Interviewer: The target is a DUF4249 family protein, possibly a single domain of it: MKKVFLLMLFPFLMSFQCEDDFENAGFETSYKIQNNSNVDLFYIDESNQISQIAQQSSSIIGSTLNNETIAVMPTASLLFETIKLYASENGDYVLRYQQTPVDDELWVLSEPLENVFEYTLIITDQLLD

The starting binder is: GVTFEPDPDGRTATLTIEEDGETYRFDIHVDDPAPLRVGGRTFRFADNQVAPAGALDPEERELVRRLFRPFLRARRELRALLAAQ

This is the structural model for those sequences.
Amino acid sequence: MKKVFLLMLFPFLMSFQCEDDFENAGFETSYKIQNNSNVDLFYIDESNQISQIAQQSSSIIGSTLNNETIAVMPTASLLFETIKLYASENGDYVLRYQQTPVDDELWVLSEPLENVFEYTLIITDQLLD
Amino acid sequence: GVTFEPDPDGRTATLTIEEDGETYRFDIHVDDPAPLRVGGRTFRFADNQVAPAGALDPEERELVRRLFRPFLRARRELRALLAAQ
Repeated sequence: MKKVFLLMLFPFLMSFQCEDDFENAGFETSYKIQNNSNVDLFYIDESNQISQIAQQSSSIIGSTLNNETIAVMPTASLLFETIKLYASENGDYVLRYQQTPVDDELWVLSEPLENVFEYTLIITDQLLD
Repeated sequence: GVTFEPDPDGRTATLTIEEDGETYRFDIHVDDPAPLRVGGRTFRFADNQVAPAGALDPEERELVRRLFRPFLRARRELRALLAAQ
């Protein structure tokens, strides 16, 4: 019994080690809209709710956690195919900015923390004209 | 525990993960991302990423990491079952 018990444990321990080798998952990419304009901006989130990005503020509109050691470009994310930003004018939401489809070249990549990437879309008053 | 229940069509399955008194249920498709609802948020699990709306906090990040490997294993198993037909 003792020798058989040790043999049965050895394959189990090997299985544990294989599961622990999945340690490289954890690169995070965030997608941030930085509203450097004088108007509050609004977008429709994945729950069909209206979310605000106040003037002169920023918001993370989505994130990814991946199992590779690279940032996930906006077009490669599972989050959005377009960007549409509205302003509130006379009680109505009016489209003021869009990317249809999302364009990776318009986003600025940074690495604010080790293994944490951030794509930032900067919105200015000029872009909203 | 982990329970994997493939559907008769060979293209979908239910994966249930019970851990620390919590139960997480995935409806897995061979190709489509799998949504998981936790605390009013939806996480979309795919082959190489999990994509929630908004920012991840540390507890959500840890949860996603713990669930990601069993999800990937189940999806590979489903694909293997389909290929064996």

Designer: All the structures and outcomes here are computed predictions, with no experimental check behind them.

Interviewer: Tell me whether Ala55→Pro affects how the binder binds the target.

Designer: It seems to: predicted binding weakens. Neither residue at this loop position keeps a contact with the target, but the binder settles differently and its Asn48 loses a backbone hydrogen bond to target Asn67. Proline may restrict the loop's shape. The starting design remains the running best.

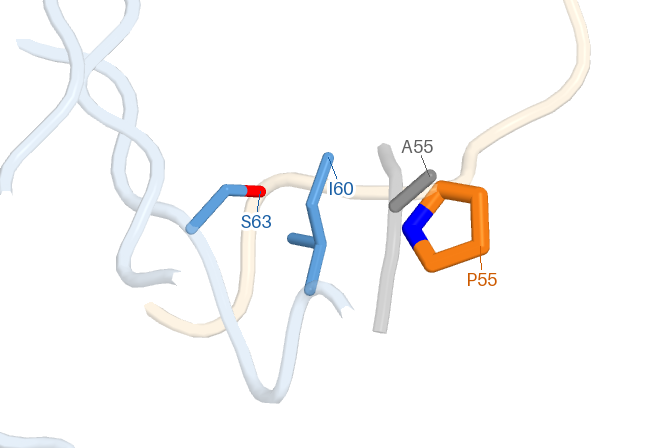
Ala55→Pro near target Ile60 and Ser63, with the old side chain gray, the new one orange and target residues blue. Only one of the repeated predictions is pictured each time, with dashes for its possible hydrogen bonds; the description keeps to bonds found in a majority of the models.

Interviewer: Before I put Val50→Ala on the order sheet, does it hurt binding?

Designer: Yes, predicted binding suffers badly. Binder Val50, in strand 6, makes a backbone hydrogen bond with target Leu65, and with alanine the binder cannot be placed reliably. Alanine has the same backbone groups but favors strands less than valine does, so I suspect the pairing strand loses support.

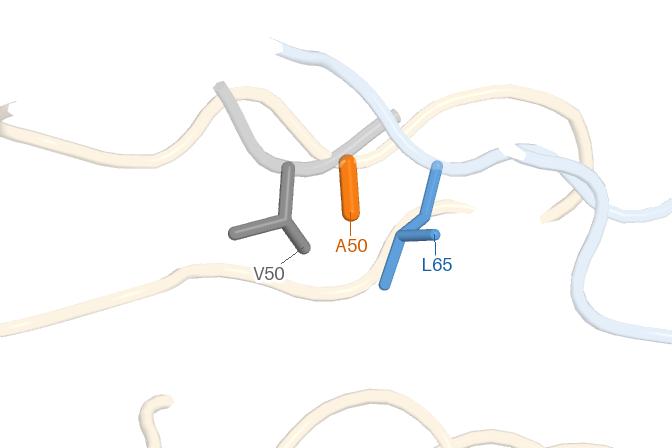
Val50→Ala with target Leu65.

Interviewer: Rank Ala55→Leu against the running best: which binds more strongly?

Designer: The running best, by prediction. Alanine has no lasting contact to lose, yet leucine leaves the binding arrangement uncertain. Since proline also does worse, this loop position may prefer something small that leaves its backbone free.

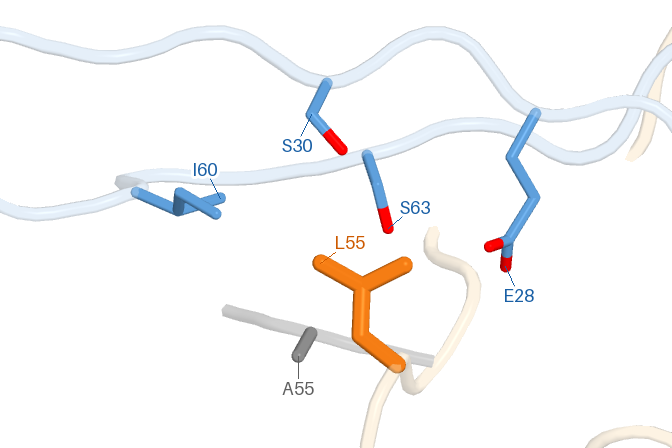
Ala55→Leu with target Glu28, Ser30, Ile60 and Ser63.

Interviewer: Does Arg61→His/Arg65→Gln affect binding?

Designer: It seems to: predicted binding weakens sharply. From helix 1, binder Arg61 forms a salt bridge with target Glu28, and binder Arg65 hydrogen-bonds to the backbone of target Gly26. The candidate has no dependable placement. Both replacements are shorter and largely uncharged, which probably suits this acidic patch poorly, but I can't divide the blame.

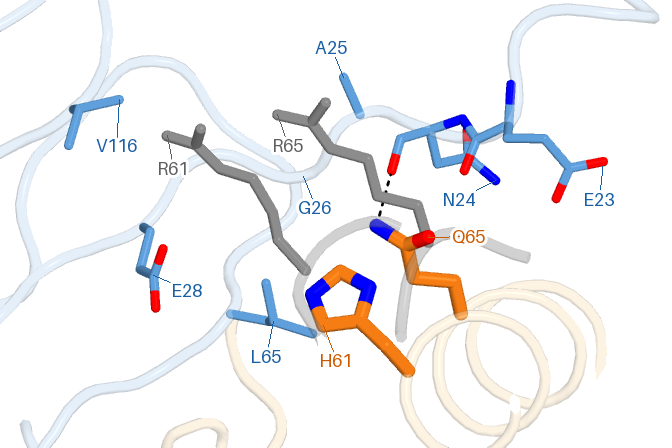
Arg61→His/Arg65→Gln with target residues including Gly26, Glu28 and Leu65.

Interviewer: Would Asp47→Gln/Ala51→Leu hurt binding?

Designer: Yes, severely in the prediction. The binder's loop residue Asp47 only grazes target Asn67, while its Ala51, in strand 6, nestles against target Leu78 and Leu79. After the swaps, no convincing complex emerges. Leucine could overfill the space a methyl group fits, though neither swap is tested alone.

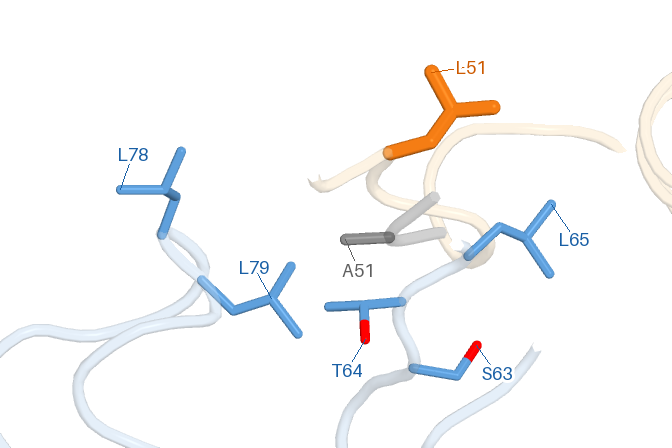
Ala51→Leu with target Ser63, Thr64, Leu65, Leu78 and Leu79.

Interviewer: Rank Val2→Ala against the running best.

Designer: The variant is predicted to bind more strongly. This position in binder strand 1 stays out of regular contact with the target either way. The binder sits somewhat differently, but the contacts don't explain the gain. Ala2 is carried forward in the new running best.

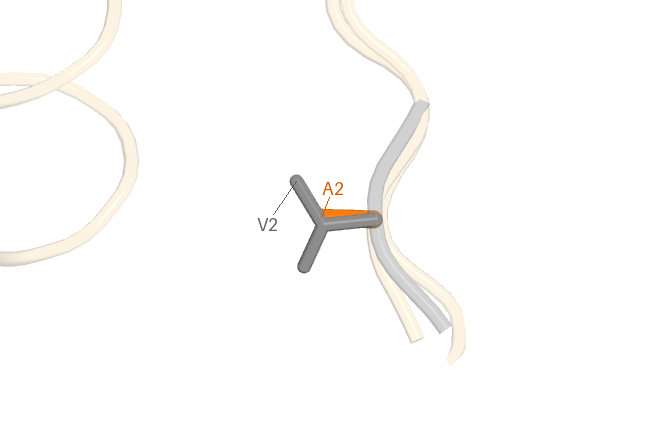
Val2→Ala, with the old binder laid onto the new pose and no target residue close enough to draw.

Interviewer: Tell me whether Ala53→Glu affects binding.

Designer: It seems to: predicted binding falls steeply. Binder Ala53, in strand 6, shares a backbone hydrogen bond with target Ser63 and lies against target Thr64 and Leu65. With glutamate, the binder's placement becomes unreliable. A longer, negative side chain may be hard to fit there, especially with target Glu46 nearby.

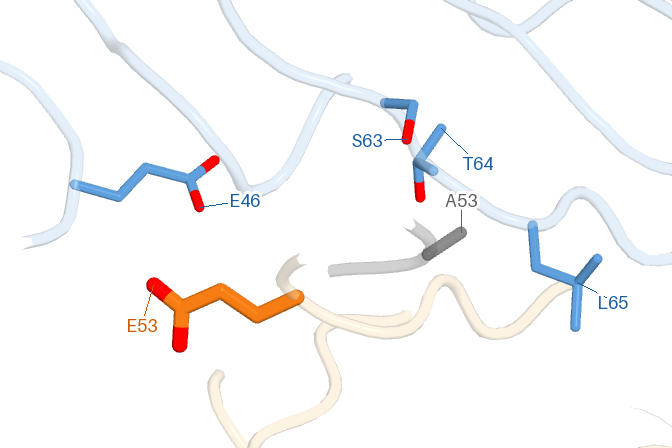
Ala53→Glu laid onto the earlier design's pose, with target Glu46, Ser63, Thr64 and Leu65.

Interviewer: Before I order Ala53→Glu/Ala55→Pro, does it hurt binding?

Designer: Yes, predicted binding suffers heavily. Again there is no trustworthy arrangement to replace Ala53's contacts with target Ser63, Thr64 and Leu65. Glutamate alone already causes a large loss, and proline in the adjoining loop doesn't rescue it.

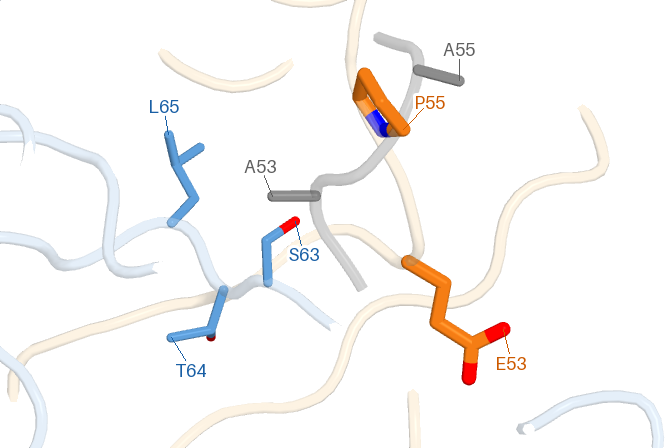
Ala53→Glu/Ala55→Pro laid onto the earlier design's pose, with target Ser63, Thr64 and Leu65.

Interviewer: Which binds more strongly, Ala46→Ser/Ala55→Pro or the running best?

Designer: The running best, by a wide predicted margin. Binder Ala46, in strand 5, just brushes target Leu78, and Ala55 has no regular partner, yet the candidate finds no clear way to dock. Proline was unfavorable in the starting design, but this pair can't show what serine contributes.

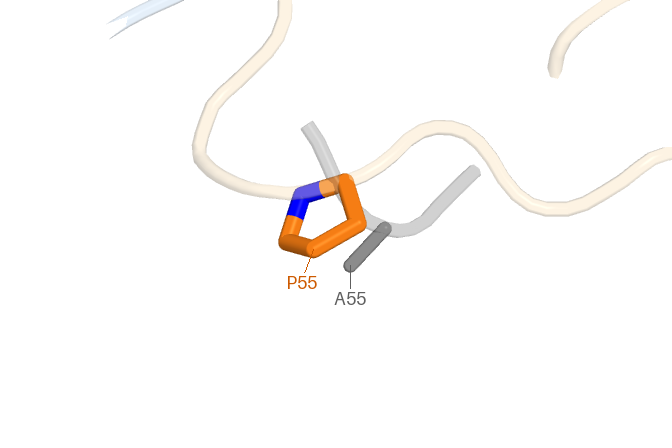
The Ala55→Pro swap laid onto the earlier design's pose, with no target residue close enough to draw.

Interviewer: Does Glu62→Asp affect binding?

Designer: It doesn't appear to in the prediction. Shortening this helix 1 side chain removes a faint contact with target Glu23. The binder also moves, and its Val64 comes away from target Leu65, apparently at little net cost. The running best keeps Glu62.

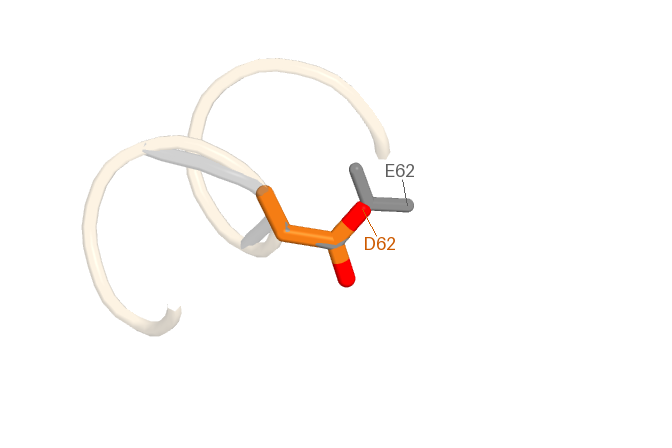
Glu62→Asp, with the old binder laid onto the new pose and no target residue close enough to draw.

Interviewer: Would Ala46→Ser alone hurt binding?

Designer: Yes, predicted binding suffers, though less than with proline added. Serine skims target Leu78 much as alanine does, while the binder readjusts and its Ala53 gains side-on contact with target Ser63. Those contacts don't explain the loss, although a hydroxyl may be a poorer neighbor for leucine.

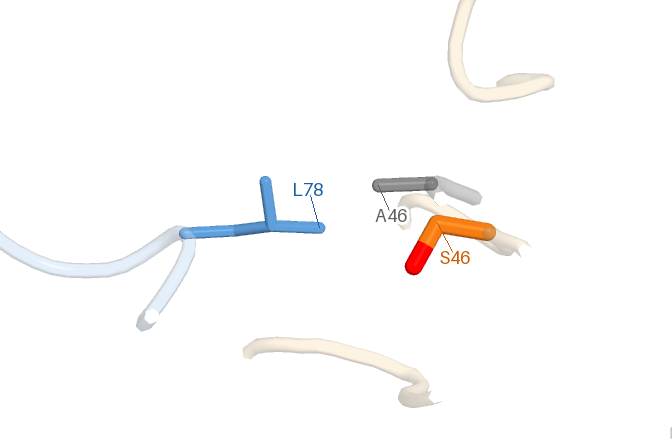
Ala46→Ser with target Leu78.

Interviewer: Rank Phe4→Leu/Pro52→Thr against the running best.

Designer: The variant is predicted to bind far more strongly. Binder position 4, in strand 1, has no consistent target contact before or after. In strand 6, Pro52 only brushes target Glu46, Ser63 and Leu79, whereas Thr52 makes a backbone hydrogen bond with Ser63. As the binder repositions, its Gly54 gains backbone bonds with target Ile61 and Ser63, and its Ala55 meets target Ile60. In exchange, binder Arg44 loses its backbone-directed bond and packing at target Leu78, and binder Asn48 loses its bond to target Asn67.

Threonine favors strands and supplies the backbone NH that proline lacks, so it plausibly extends the pairing, but neither swap is isolated. Both join the running best.

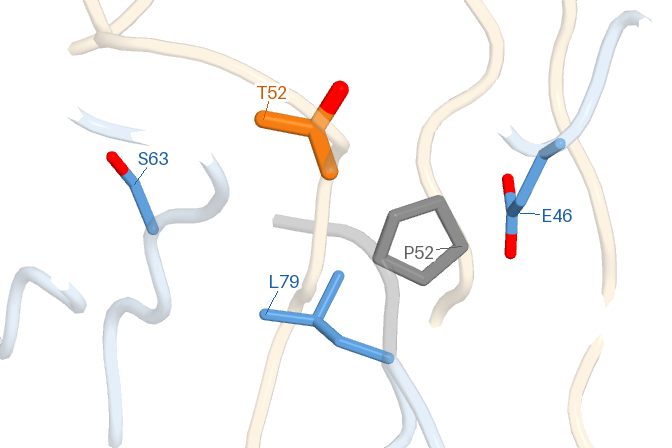
Pro52→Thr with target Glu46, Ser63 and Leu79.

Interviewer: Tell me whether Asn48→Gly affects binding.

Designer: It seems to: predicted binding weakens greatly. Both residues in this binder loop make only glancing contact with target Leu65, Asn66 and Asn67. But neighboring Gln49 loses its contact with target Ser77 and its hydrogen bond to the backbone of target Leu78. Glycine's flexibility may loosen the loop that positions Gln49.

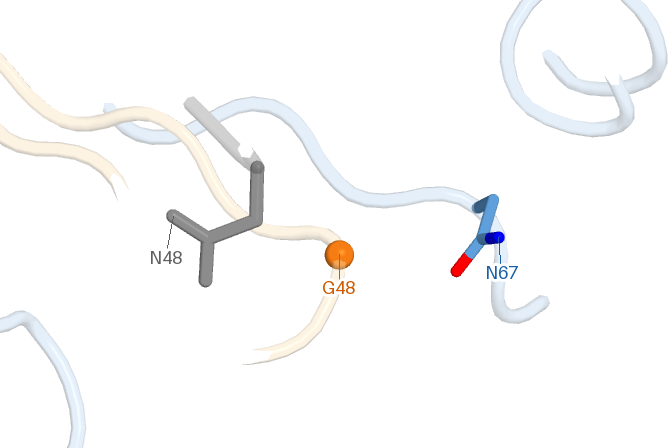
Asn48→Gly with target Asn67.

Interviewer: Before I order Ala46→Glu/Val64→Ile, does it hurt binding?

Designer: Yes, the predicted loss is large. The binder's new Glu46 presses against target Leu78 more than alanine does, and its Ile64, in helix 1, rests on target Leu65 as valine does. Binder Asn48 regains its backbone bond with target Asn67. However, binder Pro33 leaves Leu78, and Gln49 again loses its hold on Ser77 and Leu78. Glutamate may displace better partners, consistent with serine also being a polar misfit here, but isoleucine could contribute.

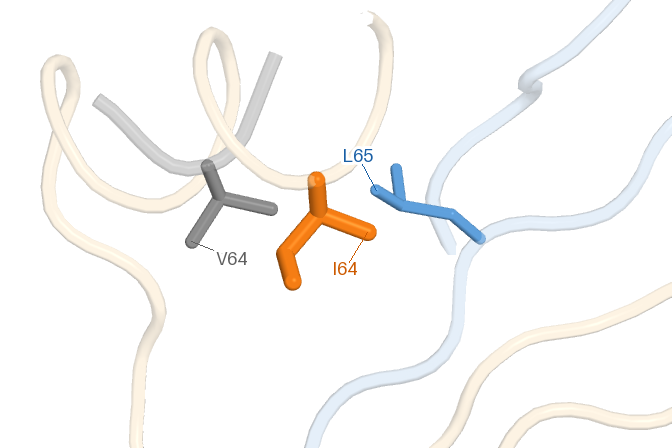
Val64→Ile with target Leu65.

Interviewer: Which binds more strongly, Arg75→Leu or the running best?

Designer: The variant, according to the prediction. Neither side chain at this helix 1 position stays in touch with the target, but binder Phe68 gains contact with target Asn66. Leucine may help the helix settle, an indirect effect I can only infer. Leu75 enters the running best.

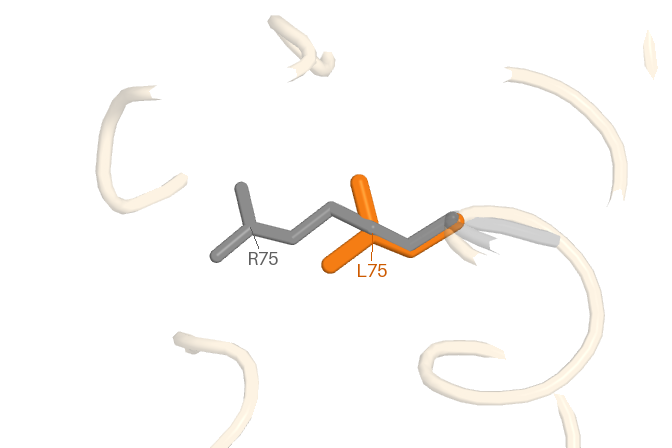
Arg75→Leu, with the old binder laid onto the new pose and no target residue close enough to draw.

Interviewer: Does Ala2→Asn/Arg73→Gln affect binding?

Designer: It doesn't appear to: predicted binding is about the same. Binder position 2 still has no regular target partner, and glutamine in helix 1 gives up Arg73's marginal contact with target Glu19. That contact probably contributes little. Neither swap is kept.

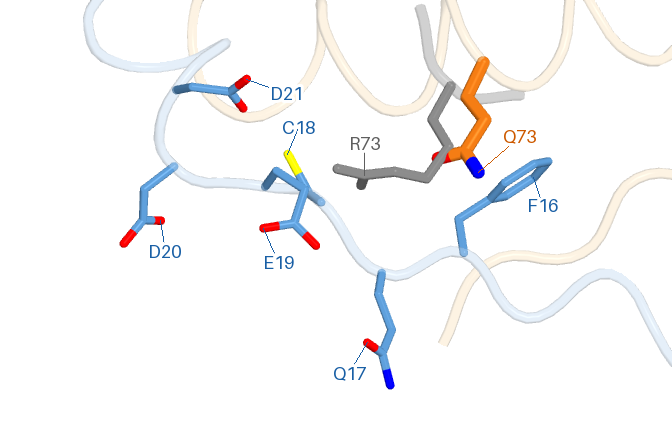
Arg73→Gln with target residues Phe16 through Asp21, including Glu19.

Interviewer: Which design comes out best overall?

Designer: The one carrying Val2→Ala/Phe4→Leu/Pro52→Thr/Arg75→Leu. It is predicted to bind far better than the start, with a confidently modelled interface.

Its sequence is: GATLEPDPDGRTATLTIEEDGETYRFDIHVDDPAPLRVGGRTFRFADNQVATAGALDPEERELVRRLFRPFLRALRELRALLAAQ

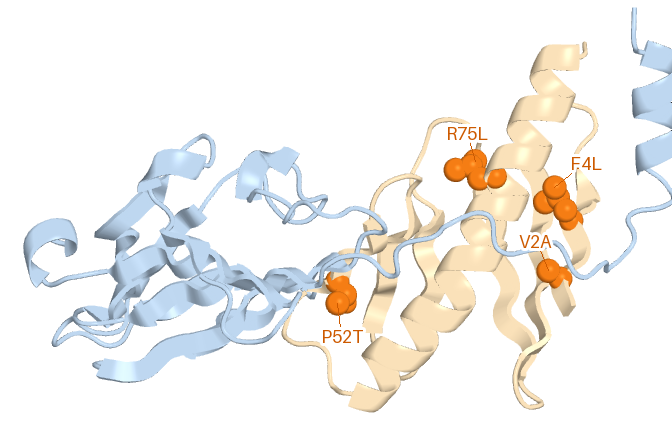
The whole final complex, with the target pale blue, the binder pale orange and side chains that differ from the start as orange spheres.

Interviewer: What does this target want from a binder?

Designer: The predictions favor a strand that pairs with the target's backbone: binder Val50 with target Leu65, Thr52 with Ser63, and Gly54 with Ile61 and Ser63. That appears to call for strand-friendly side chains at binder positions 50 and 52, and small ones at 51, 53 and 55, where alanines meet target Leu79, Glu46 and Ile60, respectively.

Around target Leu78, they favor nonpolar contact from binder Pro33, along with Gln49, whose amide can hydrogen-bond to the backbones of target Ala76 and Leu78. Keeping Asn48 seems to hold Gln49 in place. Positive charges suit the acidic flanks, with binder Arg44 bridging to target Glu46 and binder Arg61 to target Glu28. Binder Arg65 lies against target Leu65, and the aromatic Phe68 covers target Asn66 and Asn67.

In the binder, the predictions argue against alanine at 50, glycine at 48, glutamate at 53, proline or leucine at 55, and serine at 46. Replacing Arg61 and Arg65 together also fares poorly, as do the paired swaps that put leucine at 51 or glutamate at 46. Away from the interface they favor Ala2 and Leu75, so positions that don't touch the target still deserve attention.